# Design review: a minibinder against an anti-sigma factor antagonist from Bacteroidales

Target (the sequence may be one domain of the protein): MKVSLTTNDSKTTVRIEGRLDTVAANDLEQALSPVWEQSHPDLYLDCRDMEYISSSGLRVFLKLKKYVLAQNGRLEVSELQPMVKGVFEMTGFDKLLLS

Starting minibinder: NSEEEEKEEEYEIEREFVKPLYGNLDKAIKRVAGFAGEPKHRKKVRAAMDLADELDEIVKIGEPELYEVFINLYLDLISVLLALAAQ

Nothing here was measured: the structures were computed, and each verdict on binding rests on how a model scored the predicted interface.

## 1. E14Q/Y74R

The starting design was the first incumbent. E14, on the binder's helix 1, formed a salt bridge with the target's K66. Y74, on helix 3, used its side chain to hydrogen-bond to the backbone of the target's T91. The first mutant carried E14Q, which keeps a similar size but drops the charge, and Y74R, which replaces an aromatic ring with a long, positive chain.

Relative to the incumbent, E14Q/Y74R was predicted to weaken the association with the target by a wide margin, so the starting design stayed in place. The model did not settle on a dependable placement for this mutant, and its new contacts cannot be read. One likely factor is that glutamine cannot form the charge pair that glutamate made with K66, though the two mutations were not separated.

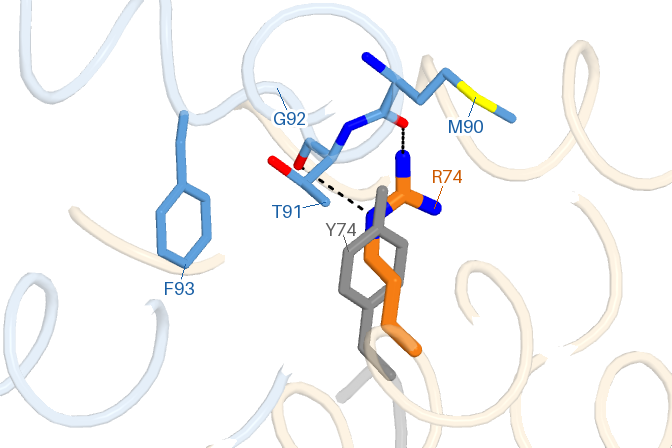
Close-up of Y74R near the target's M90, T91, G92 and F93, with the old side chain in gray, the new one in orange and the target's residues in blue. Here and below, any dashes link polar atoms that lie close in one sampled model; the text follows the consensus of the predictions, so the two can differ.

## 2. L21I/N24V/Y74H

This mutant changed two helix 1 residues and returned to position 74. L21 packed against the target's F93. N24 hydrogen-bonded through its side chain to the backbone of M90 and T91 and packed on G92. Y74 again supplied its hydrogen bond to T91's backbone. The mutations were L21I, N24V and Y74H.

The L21I/N24V/Y74H variant's engagement with the target likely faded, and by a large amount; the incumbent was kept. No trustworthy pose emerged, so the fate of each contact is unknown. Valine's side chain cannot hydrogen-bond, which probably cost the binder N24's links to the target backbone. How much the other two mutations contributed is open.

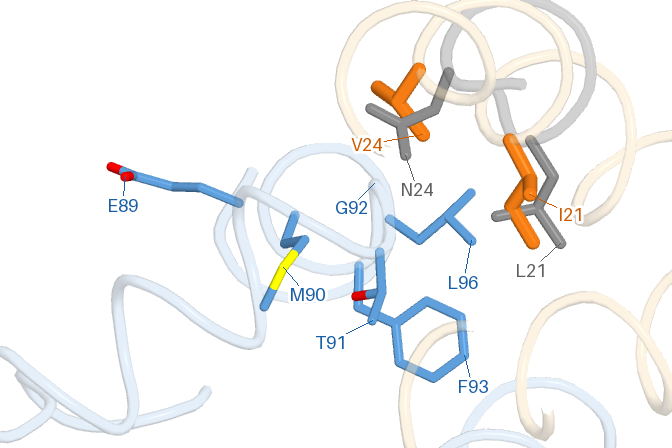
Close-up of N24V and L21I with the target's E89, M90, T91, G92, F93 and L96.

## 3. F17A/N24Q

F17, on helix 1, had one of the broadest contact sets in the incumbent, lying against the target's L62, K65, K66, L69 and L96. N24 held the backbone of M90 and T91, as before. The mutant cut the phenylalanine back to alanine with F17A and lengthened the asparagine by one carbon with N24Q.

The F17A/N24Q variant of the binder was predicted to lose affinity, a clear loss though not an extreme one, and the incumbent remained. This time the contacts could be read. A17 reached only K66, while Q24 packed on G92 and K95 without the backbone hydrogen bonds. Alanine is probably too small to cover the apolar surface that F17 had covered, and the lost hydrogen bonds may have added to the damage.

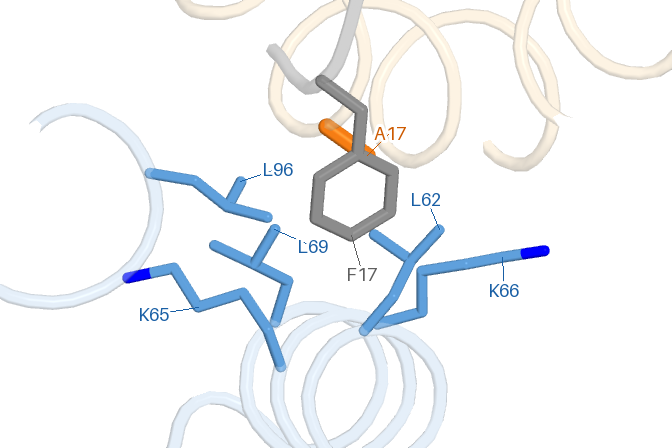
Close-up of F17A with the target's L62, K65, K66, L69 and L96.

## 4. L21Y/N24M/L75I

L21 packed on the target's F93, and N24 made its backbone hydrogen bonds nearby. Across on helix 3, L75 packed on R59, L62 and F93. The mutant combined L21Y, which brings in a ring with a hydroxyl, N24M, which exchanges an amide for a flexible apolar chain, and L75I, which moves the branch of a similar-sized side chain.

Due to L21Y/N24M/L75I, the interaction was predicted to be heavily undermined, and the incumbent was retained. The modelled placement was too uncertain to yield contacts. Methionine, like valine, cannot replace the hydrogen bonds of N24, which is a plausible part of the loss. The trial does not show whether Y21 or I75 did harm alone.

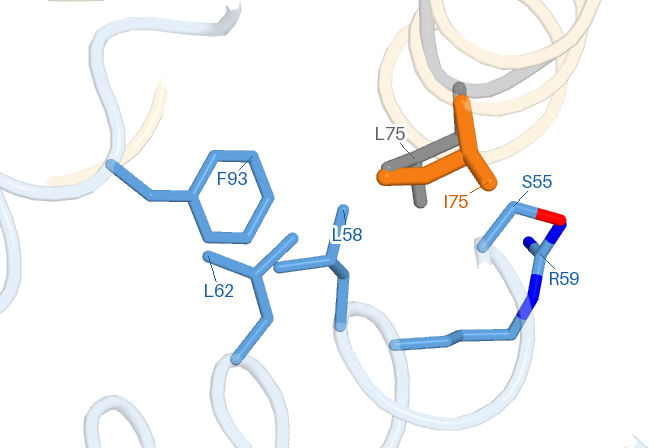
Close-up of L75I with the target's S55, L58, R59, L62 and F93.

## 5. L21F/E68K

Position 21 came up again, this time as L21F, an aromatic side chain without a hydroxyl. L21 still had only F93 as a partner. The second mutation, E68K, reversed a charge on helix 3 at a residue with no steady contact to the target.

Relative to the incumbent, L21F/E68K was predicted to strengthen the association with the target greatly, and this mutant became the new incumbent. F21 packed on L62 and L96 as well as F93, while K68 still had no steady contact. I13 and E16 both gained packing on L69, and L75 gained a hydrogen bond from its own backbone to R59. There were losses too: E14's salt bridge with K66, N24's hydrogen bond to T91 and N72's hydrogen bond to R59. The larger aromatic ring, covering more apolar surface, is the likeliest source of the gain, but E68K came with it and cannot be excluded.

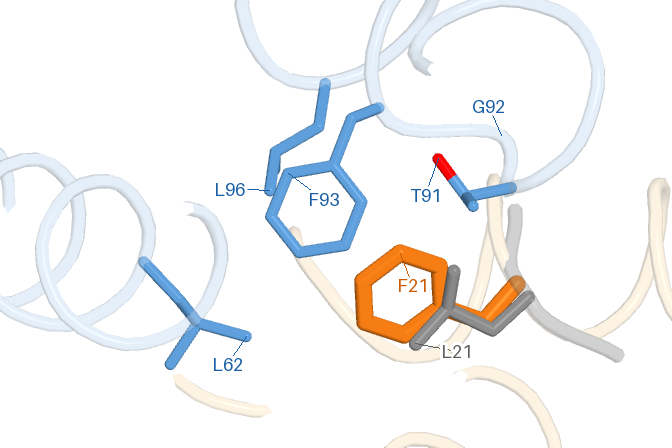
Close-up of L21F with the target's L62, T91, G92, F93 and L96.

## 6. F17Q/N24T/L75Q

In the new incumbent, F17 kept its wide contact with L62, K65, K66, L69 and L96. N24 hydrogen-bonded to the backbone of M90 and packed on G92. L75 packed on R59, L62 and F93. The mutant placed polar side chains at all three positions: F17Q, N24T and L75Q.

The F17Q/N24T/L75Q variant's engagement with the target likely faded, again by a large amount, so the incumbent held. The prediction gave no reliable arrangement of the two chains. Both glutamines would put polar amides against largely apolar neighbors such as L62, a probable reason for the loss. N24T cannot be judged separately.

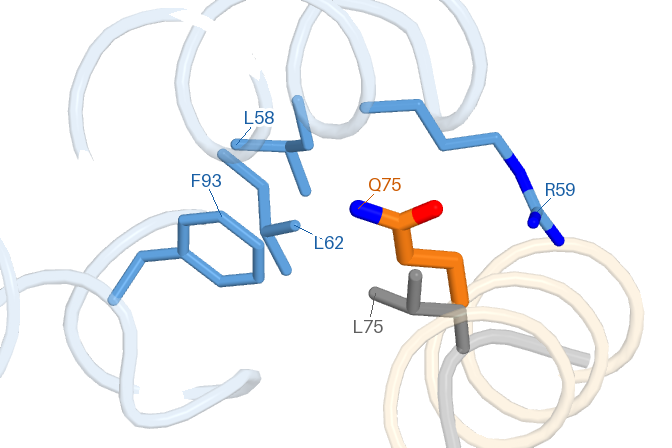
Close-up of L75Q, with the variant laid onto the earlier design's pose, near the target's L58, R59, L62 and F93.

## 7. I13R/E14V

I13, near the start of the helix 1 contact surface, packed on the target's L69 and A70. Its neighbor E14 now made only marginal contact with K66. The mutant carried I13R, putting a positive charge where an apolar chain had been, and E14V, removing a negative one.

The I13R/E14V variant of the binder was predicted to lose a great deal of affinity, and the incumbent was unchanged. Its pose could not be trusted, so no replacement contacts can be described. A charged arginine is a poor match for the apolar L69 and A70, which may explain much of the result, although E14V was present as well.

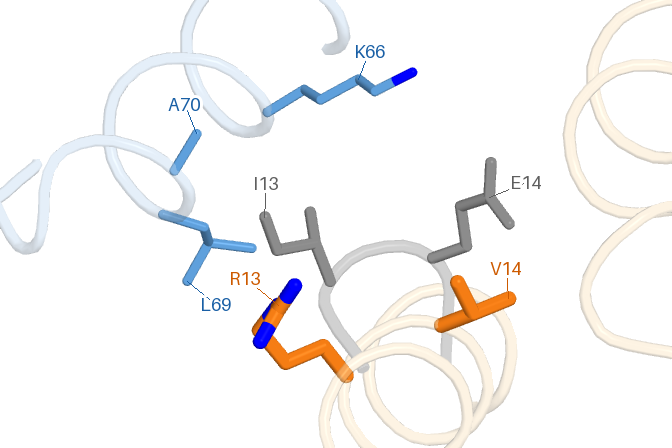
Close-up of I13R and E14V, with the variant laid onto the earlier design's pose, near the target's K66, L69 and A70.

## 8. P20M/D76M/S79L

P20, on helix 1, packed on the target's K95 and L96. On helix 3, D76 formed a salt bridge with R59, and S79 hydrogen-bonded to S55 and R59. The mutations P20M, D76M and S79L made all three side chains larger and apolar.

Due to P20M/D76M/S79L, the interaction was predicted to be severely undermined, and the incumbent stayed. The modelled binder also sat differently on the target. M20 packed on G92 and F93, M76 had no steady partner, and L79 only brushed the target's M83. Methionine and leucine cannot offer R59 the charge or hydrogen bond that D76 and S79 had supplied, a likely contributor. With the pose changed, the three effects cannot be untangled.

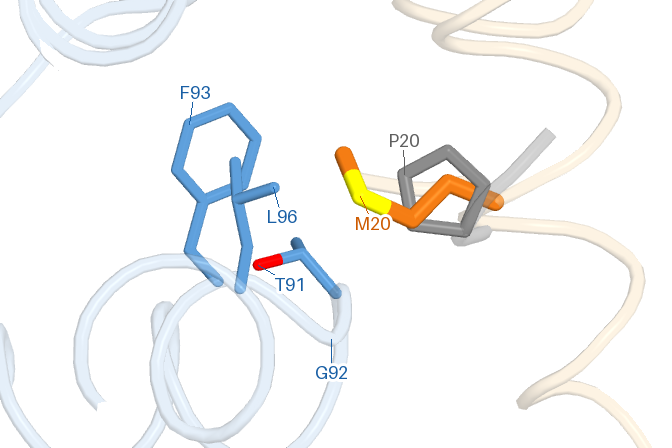
Close-up of P20M, with the old binder laid onto the new pose, near the target's T91, G92, F93 and L96.

## 9. E10W/F21L/L81K

E10, early on helix 1, had slight contact with the target's K66. F21 packed on L62, F93 and L96, and L81, on helix 3, packed on M90. The mutant joined E10W and L81K to F21L, which restored the starting residue at position 21.

Relative to the incumbent, E10W/F21L/L81K was predicted to weaken the association with the target drastically; nothing was carried forward. No pose was firm enough to interpret. L81K would set a positive charge against the apolar side chain of M90, one plausible cause. The trial does not reveal the cost of F21L by itself.

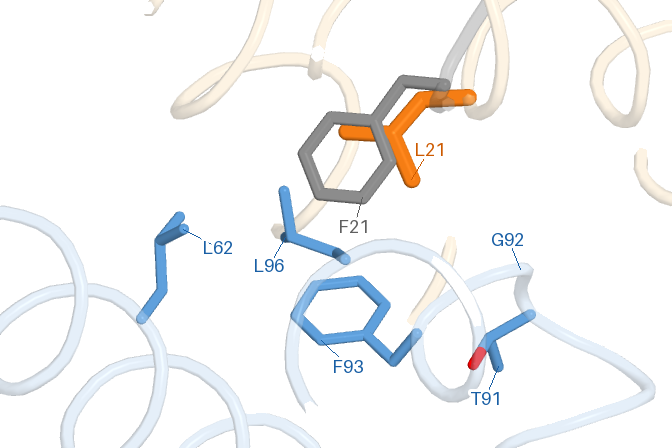
Close-up of F21L with the target's L62, T91, G92, F93 and L96.

## 10. V69E/S79E

Both mutations were on helix 3, and both introduced a negative charge. V69 had no steady contact with the target. S79 hydrogen-bonded to S55 and R59. The mutant carried V69E and S79E.

The V69E/S79E variant's engagement with the target likely intensified, a clear gain, and the mutant became the incumbent. E79 packed on S55 and formed a salt bridge with R59, while E69 still touched nothing steadily. The opposite charges of E79 and R59 offer a reasonable explanation, but an indirect contribution from V69E remains possible.

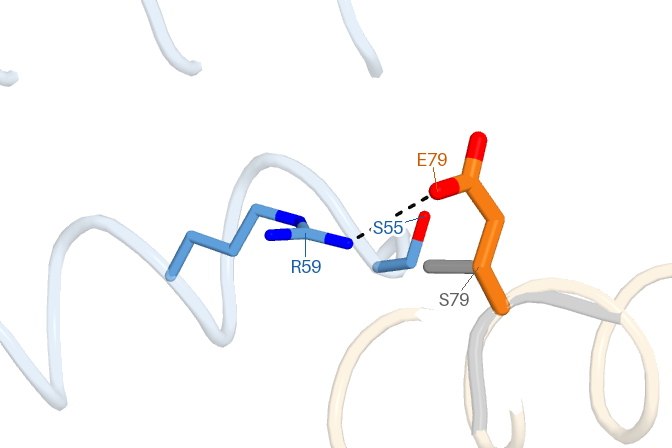
Close-up of S79E with the target's S55 and R59.

## 11. N24D/E79D/A85D

The incumbent's N24 hydrogen-bonded to the backbone of M90 and packed on G92. E79 paired with R59 and packed on S55. A85, near the end of helix 3, packed on M90. The mutant had aspartate at all three positions: N24D, E79D and A85D.

The N24D/E79D/A85D variant of the binder was predicted to lose much of its affinity, and the incumbent was kept. The model offered no dependable placement. A85D would put a charge beside apolar M90, which probably hurt. E79D keeps the charge on a shorter chain, but its own effect is hidden by the other mutations.

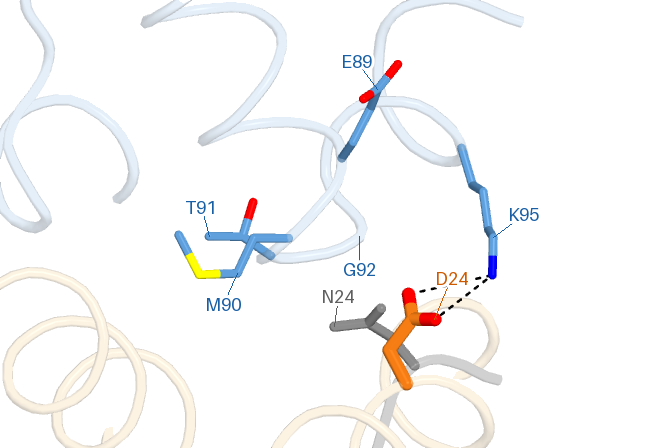
Close-up of N24D with the target's E89, M90, T91, G92 and K95.

## 12. P20F/L75I

P20 packed on K95 and L96. L75 packed on R59, L62 and F93, and its backbone hydrogen-bonded to R59. The mutant carried P20F, a much larger side chain, and L75I, seen earlier in other company.

Due to P20F/L75I, the interaction was predicted to be undermined, to a moderate degree, and the incumbent remained. F20 kept the contacts with K95 and L96, but I75 packed only on R59 and F93. E10 gained a salt bridge with K66 and I13 gained packing there, while E16 lost L69 and E79 lost its salt bridge with R59. The lost charge pair and the narrower contact at position 75 may together have outweighed the gains around K66.

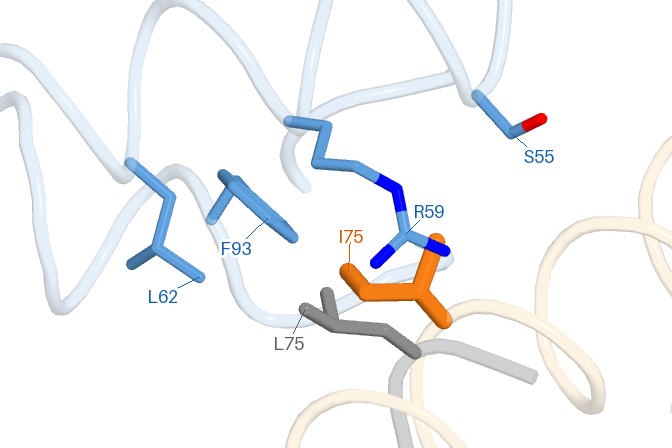
Close-up of L75I with the target's S55, R59, L62 and F93.

## 13. P20V/F21L

The same incumbent was tested at two adjacent helix 1 positions. P20 lay against K95 and L96, and F21 against L62, F93 and L96. The mutations were P20V, a small, branched apolar residue, and F21L, the starting residue once more.

Relative to the incumbent, P20V/F21L was predicted not to alter the association with the target appreciably, and the incumbent was left in place. V20 kept both of P20's partners, while L21 kept F93 and L96 but lost L62. E10 gained a salt bridge with K66, and I13 packed there too; E16 lost L69, L75 lost L62 and D76 lost its salt bridge with R59. Gains and losses may have balanced, with leucine's smaller size accounting for the missing L62 contact.

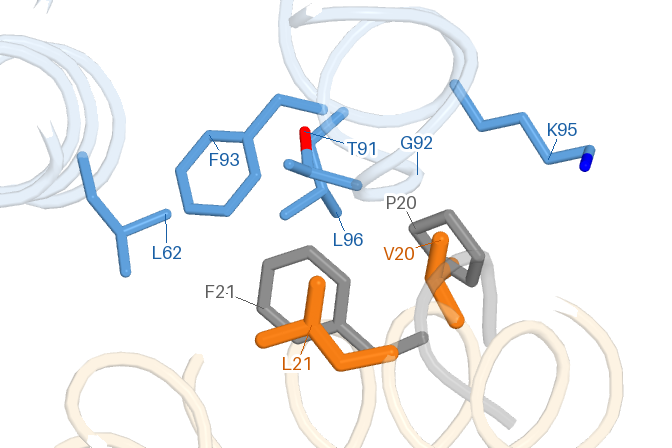
Close-up of F21L and P20V with the target's L62, T91, G92, F93, K95 and L96.

## 14. F21Y/D76Y

F21 still spanned L62, F93 and L96, and D76 formed a salt bridge with R59. The mutant carried F21Y, which adds a hydroxyl to the ring, and D76Y, which replaces an acid with an aromatic side chain.

The F21Y/D76Y variant's engagement with the target likely faded sharply, and the incumbent stayed. The binding arrangement could not be resolved with confidence. The added hydroxyl may suit the apolar surroundings of position 21 poorly, but the loss of D76's charge is an equally open explanation.

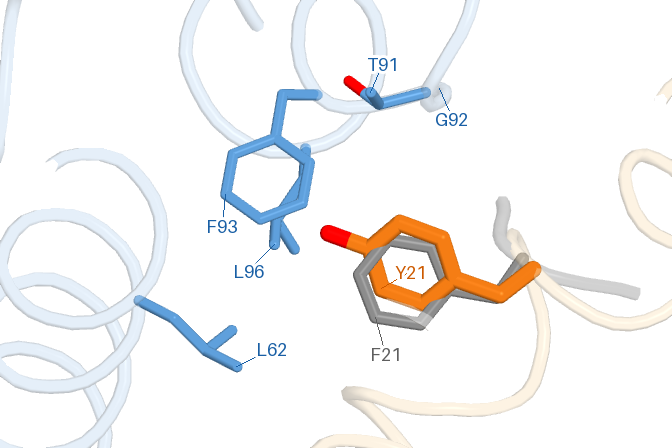
Close-up of F21Y with the target's L62, T91, G92, F93 and L96.

## 15. E16V/L75Q

E16, on helix 1, packed on L69. L75 combined its packing on R59, L62 and F93 with a backbone hydrogen bond to R59. The mutant paired E16V with L75Q, the latter tested earlier beside two other mutations.

The E16V/L75Q variant of the binder was predicted to lose affinity on a large scale, so the incumbent was retained. Its contacts were again unreadable. Q75 would bring a polar amide to L62 and F93, a likely weakness. Valine's apolar character gives no obvious reason for trouble near L69, so the part played by E16V is unclear.

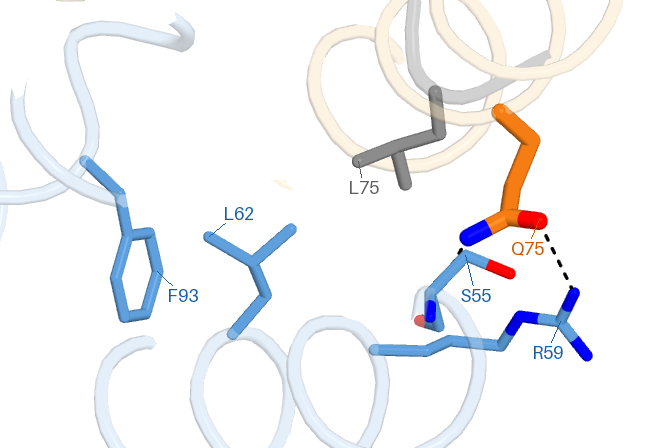
Close-up of L75Q with the target's S55, R59, L62 and F93.

## 16. I71E/A85F

I71, on helix 3, was only marginally in contact with the target's L62, and A85 packed on M90. The mutant introduced a negative charge with I71E and a large aromatic ring with A85F.

Due to I71E/A85F, the interaction was predicted to be undermined, a plain loss that left the incumbent standing. Yet E71 packed on L62 and formed a salt bridge with K66, and F85 still packed on M90. Elsewhere, E16 lost L69 and F17 lost L62. Those losses may matter, but the contacts do not clearly explain why the new salt bridge failed to compensate.

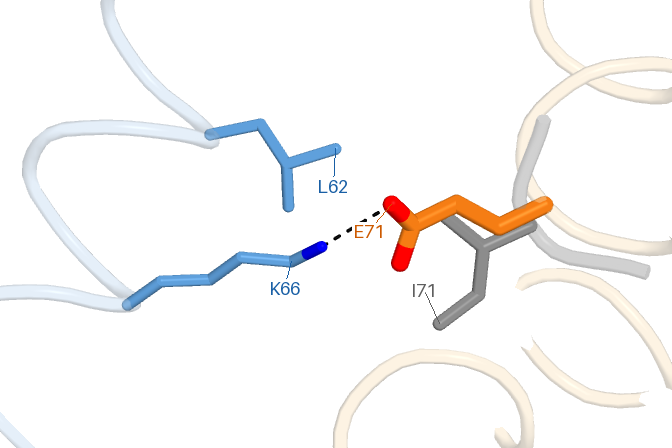
Close-up of I71E with the target's L62 and K66.

## 17. P20V/A28L/A85M

P20 packed on K95 and L96, and A85 on M90. A28, farther along helix 1, had no steady contact. The mutant carried P20V again, with A28L and A85M, both of which enlarge apolar side chains.

Relative to the incumbent, P20V/A28L/A85M was predicted to strengthen the association with the target, a clear gain, and it became the new incumbent. V20 and M85 kept the partners of the residues they replaced, while L28 gained packing on M90. E10 and I13 gained contact with K66; E16 lost L69, L75 lost L62 and D76 lost R59. More apolar cover over M90 is a plausible reason, though the three mutations were not separated.

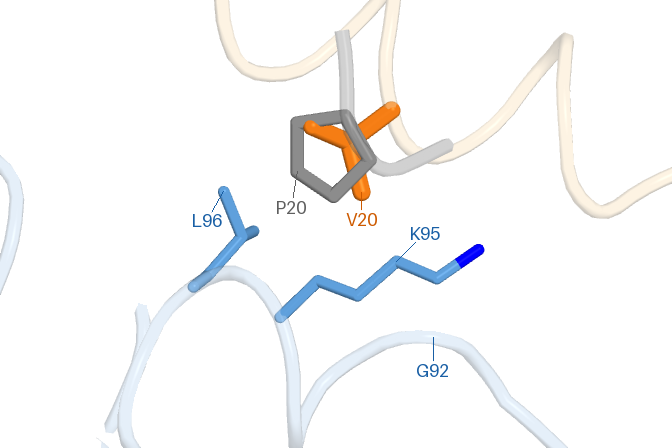
Close-up of P20V with the target's G92, K95 and L96.

## The final design

This last mutant was the overall best, with a predicted interface far stronger than the starting design's. It carries P20V, L21F, A28L, E68K, V69E, S79E and A85M.

Final minibinder: NSEEEEKEEEYEIEREFVKVFYGNLDKLIKRVAGFAGEPKHRKKVRAAMDLADELDEIVKIGEPELYKEFINLYLDLIEVLLALMAQ

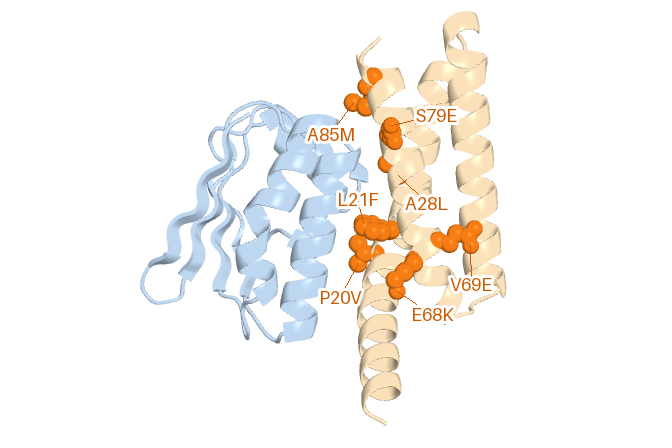
The whole final complex, with the target in pale blue, the binder in pale orange and the side chains that differ from the start shown as orange spheres.

## What this target wants from a binder

The predictions favor a broad apolar face on helix 1. F17 and F21 cover L62, F93 and L96 between them, with F17 also reaching K65, K66 and L69. Position 17 wants a large apolar side chain: alanine and glutamine both accompanied losses. Phenylalanine looks best at 21, but its big gain came with E68K, and a return to leucine beside P20V was nearly neutral. Tyrosine there appeared only in losing combinations. I13 should stay apolar, and V20 is a reasonable choice against K95 and L96.

N24 is worth keeping. Valine, glutamine, methionine, threonine and aspartate all appeared in weaker mutants, always with other changes, and no replacement showed N24's hydrogen bonds to the target backbone. Y74 likewise supplies a hydrogen bond to T91's backbone; arginine and histidine there both came with large losses.

On helix 3, L75 should remain leucine, since isoleucine and glutamine each fell short twice, though never alone. Around M90, the predictions favor apolar side chains at 28, 81 and 85. Mutants with lysine at 81 or aspartate at 85 did much worse, and phenylalanine at 85 came with a smaller loss.

Acidic side chains suit the target's basic residues, but only in the right places. E10 and E14 pair with K66 in the final model, and glutamate at 79 accompanied a gain near R59, although in the final model it is seen packing on S55 instead. A new salt bridge is no guarantee: I71E made one and its mutant still weakened. The safest course is to protect the apolar core and N24's hydrogen bonds first, then add charge at the edges, testing mutations singly where credit is still shared.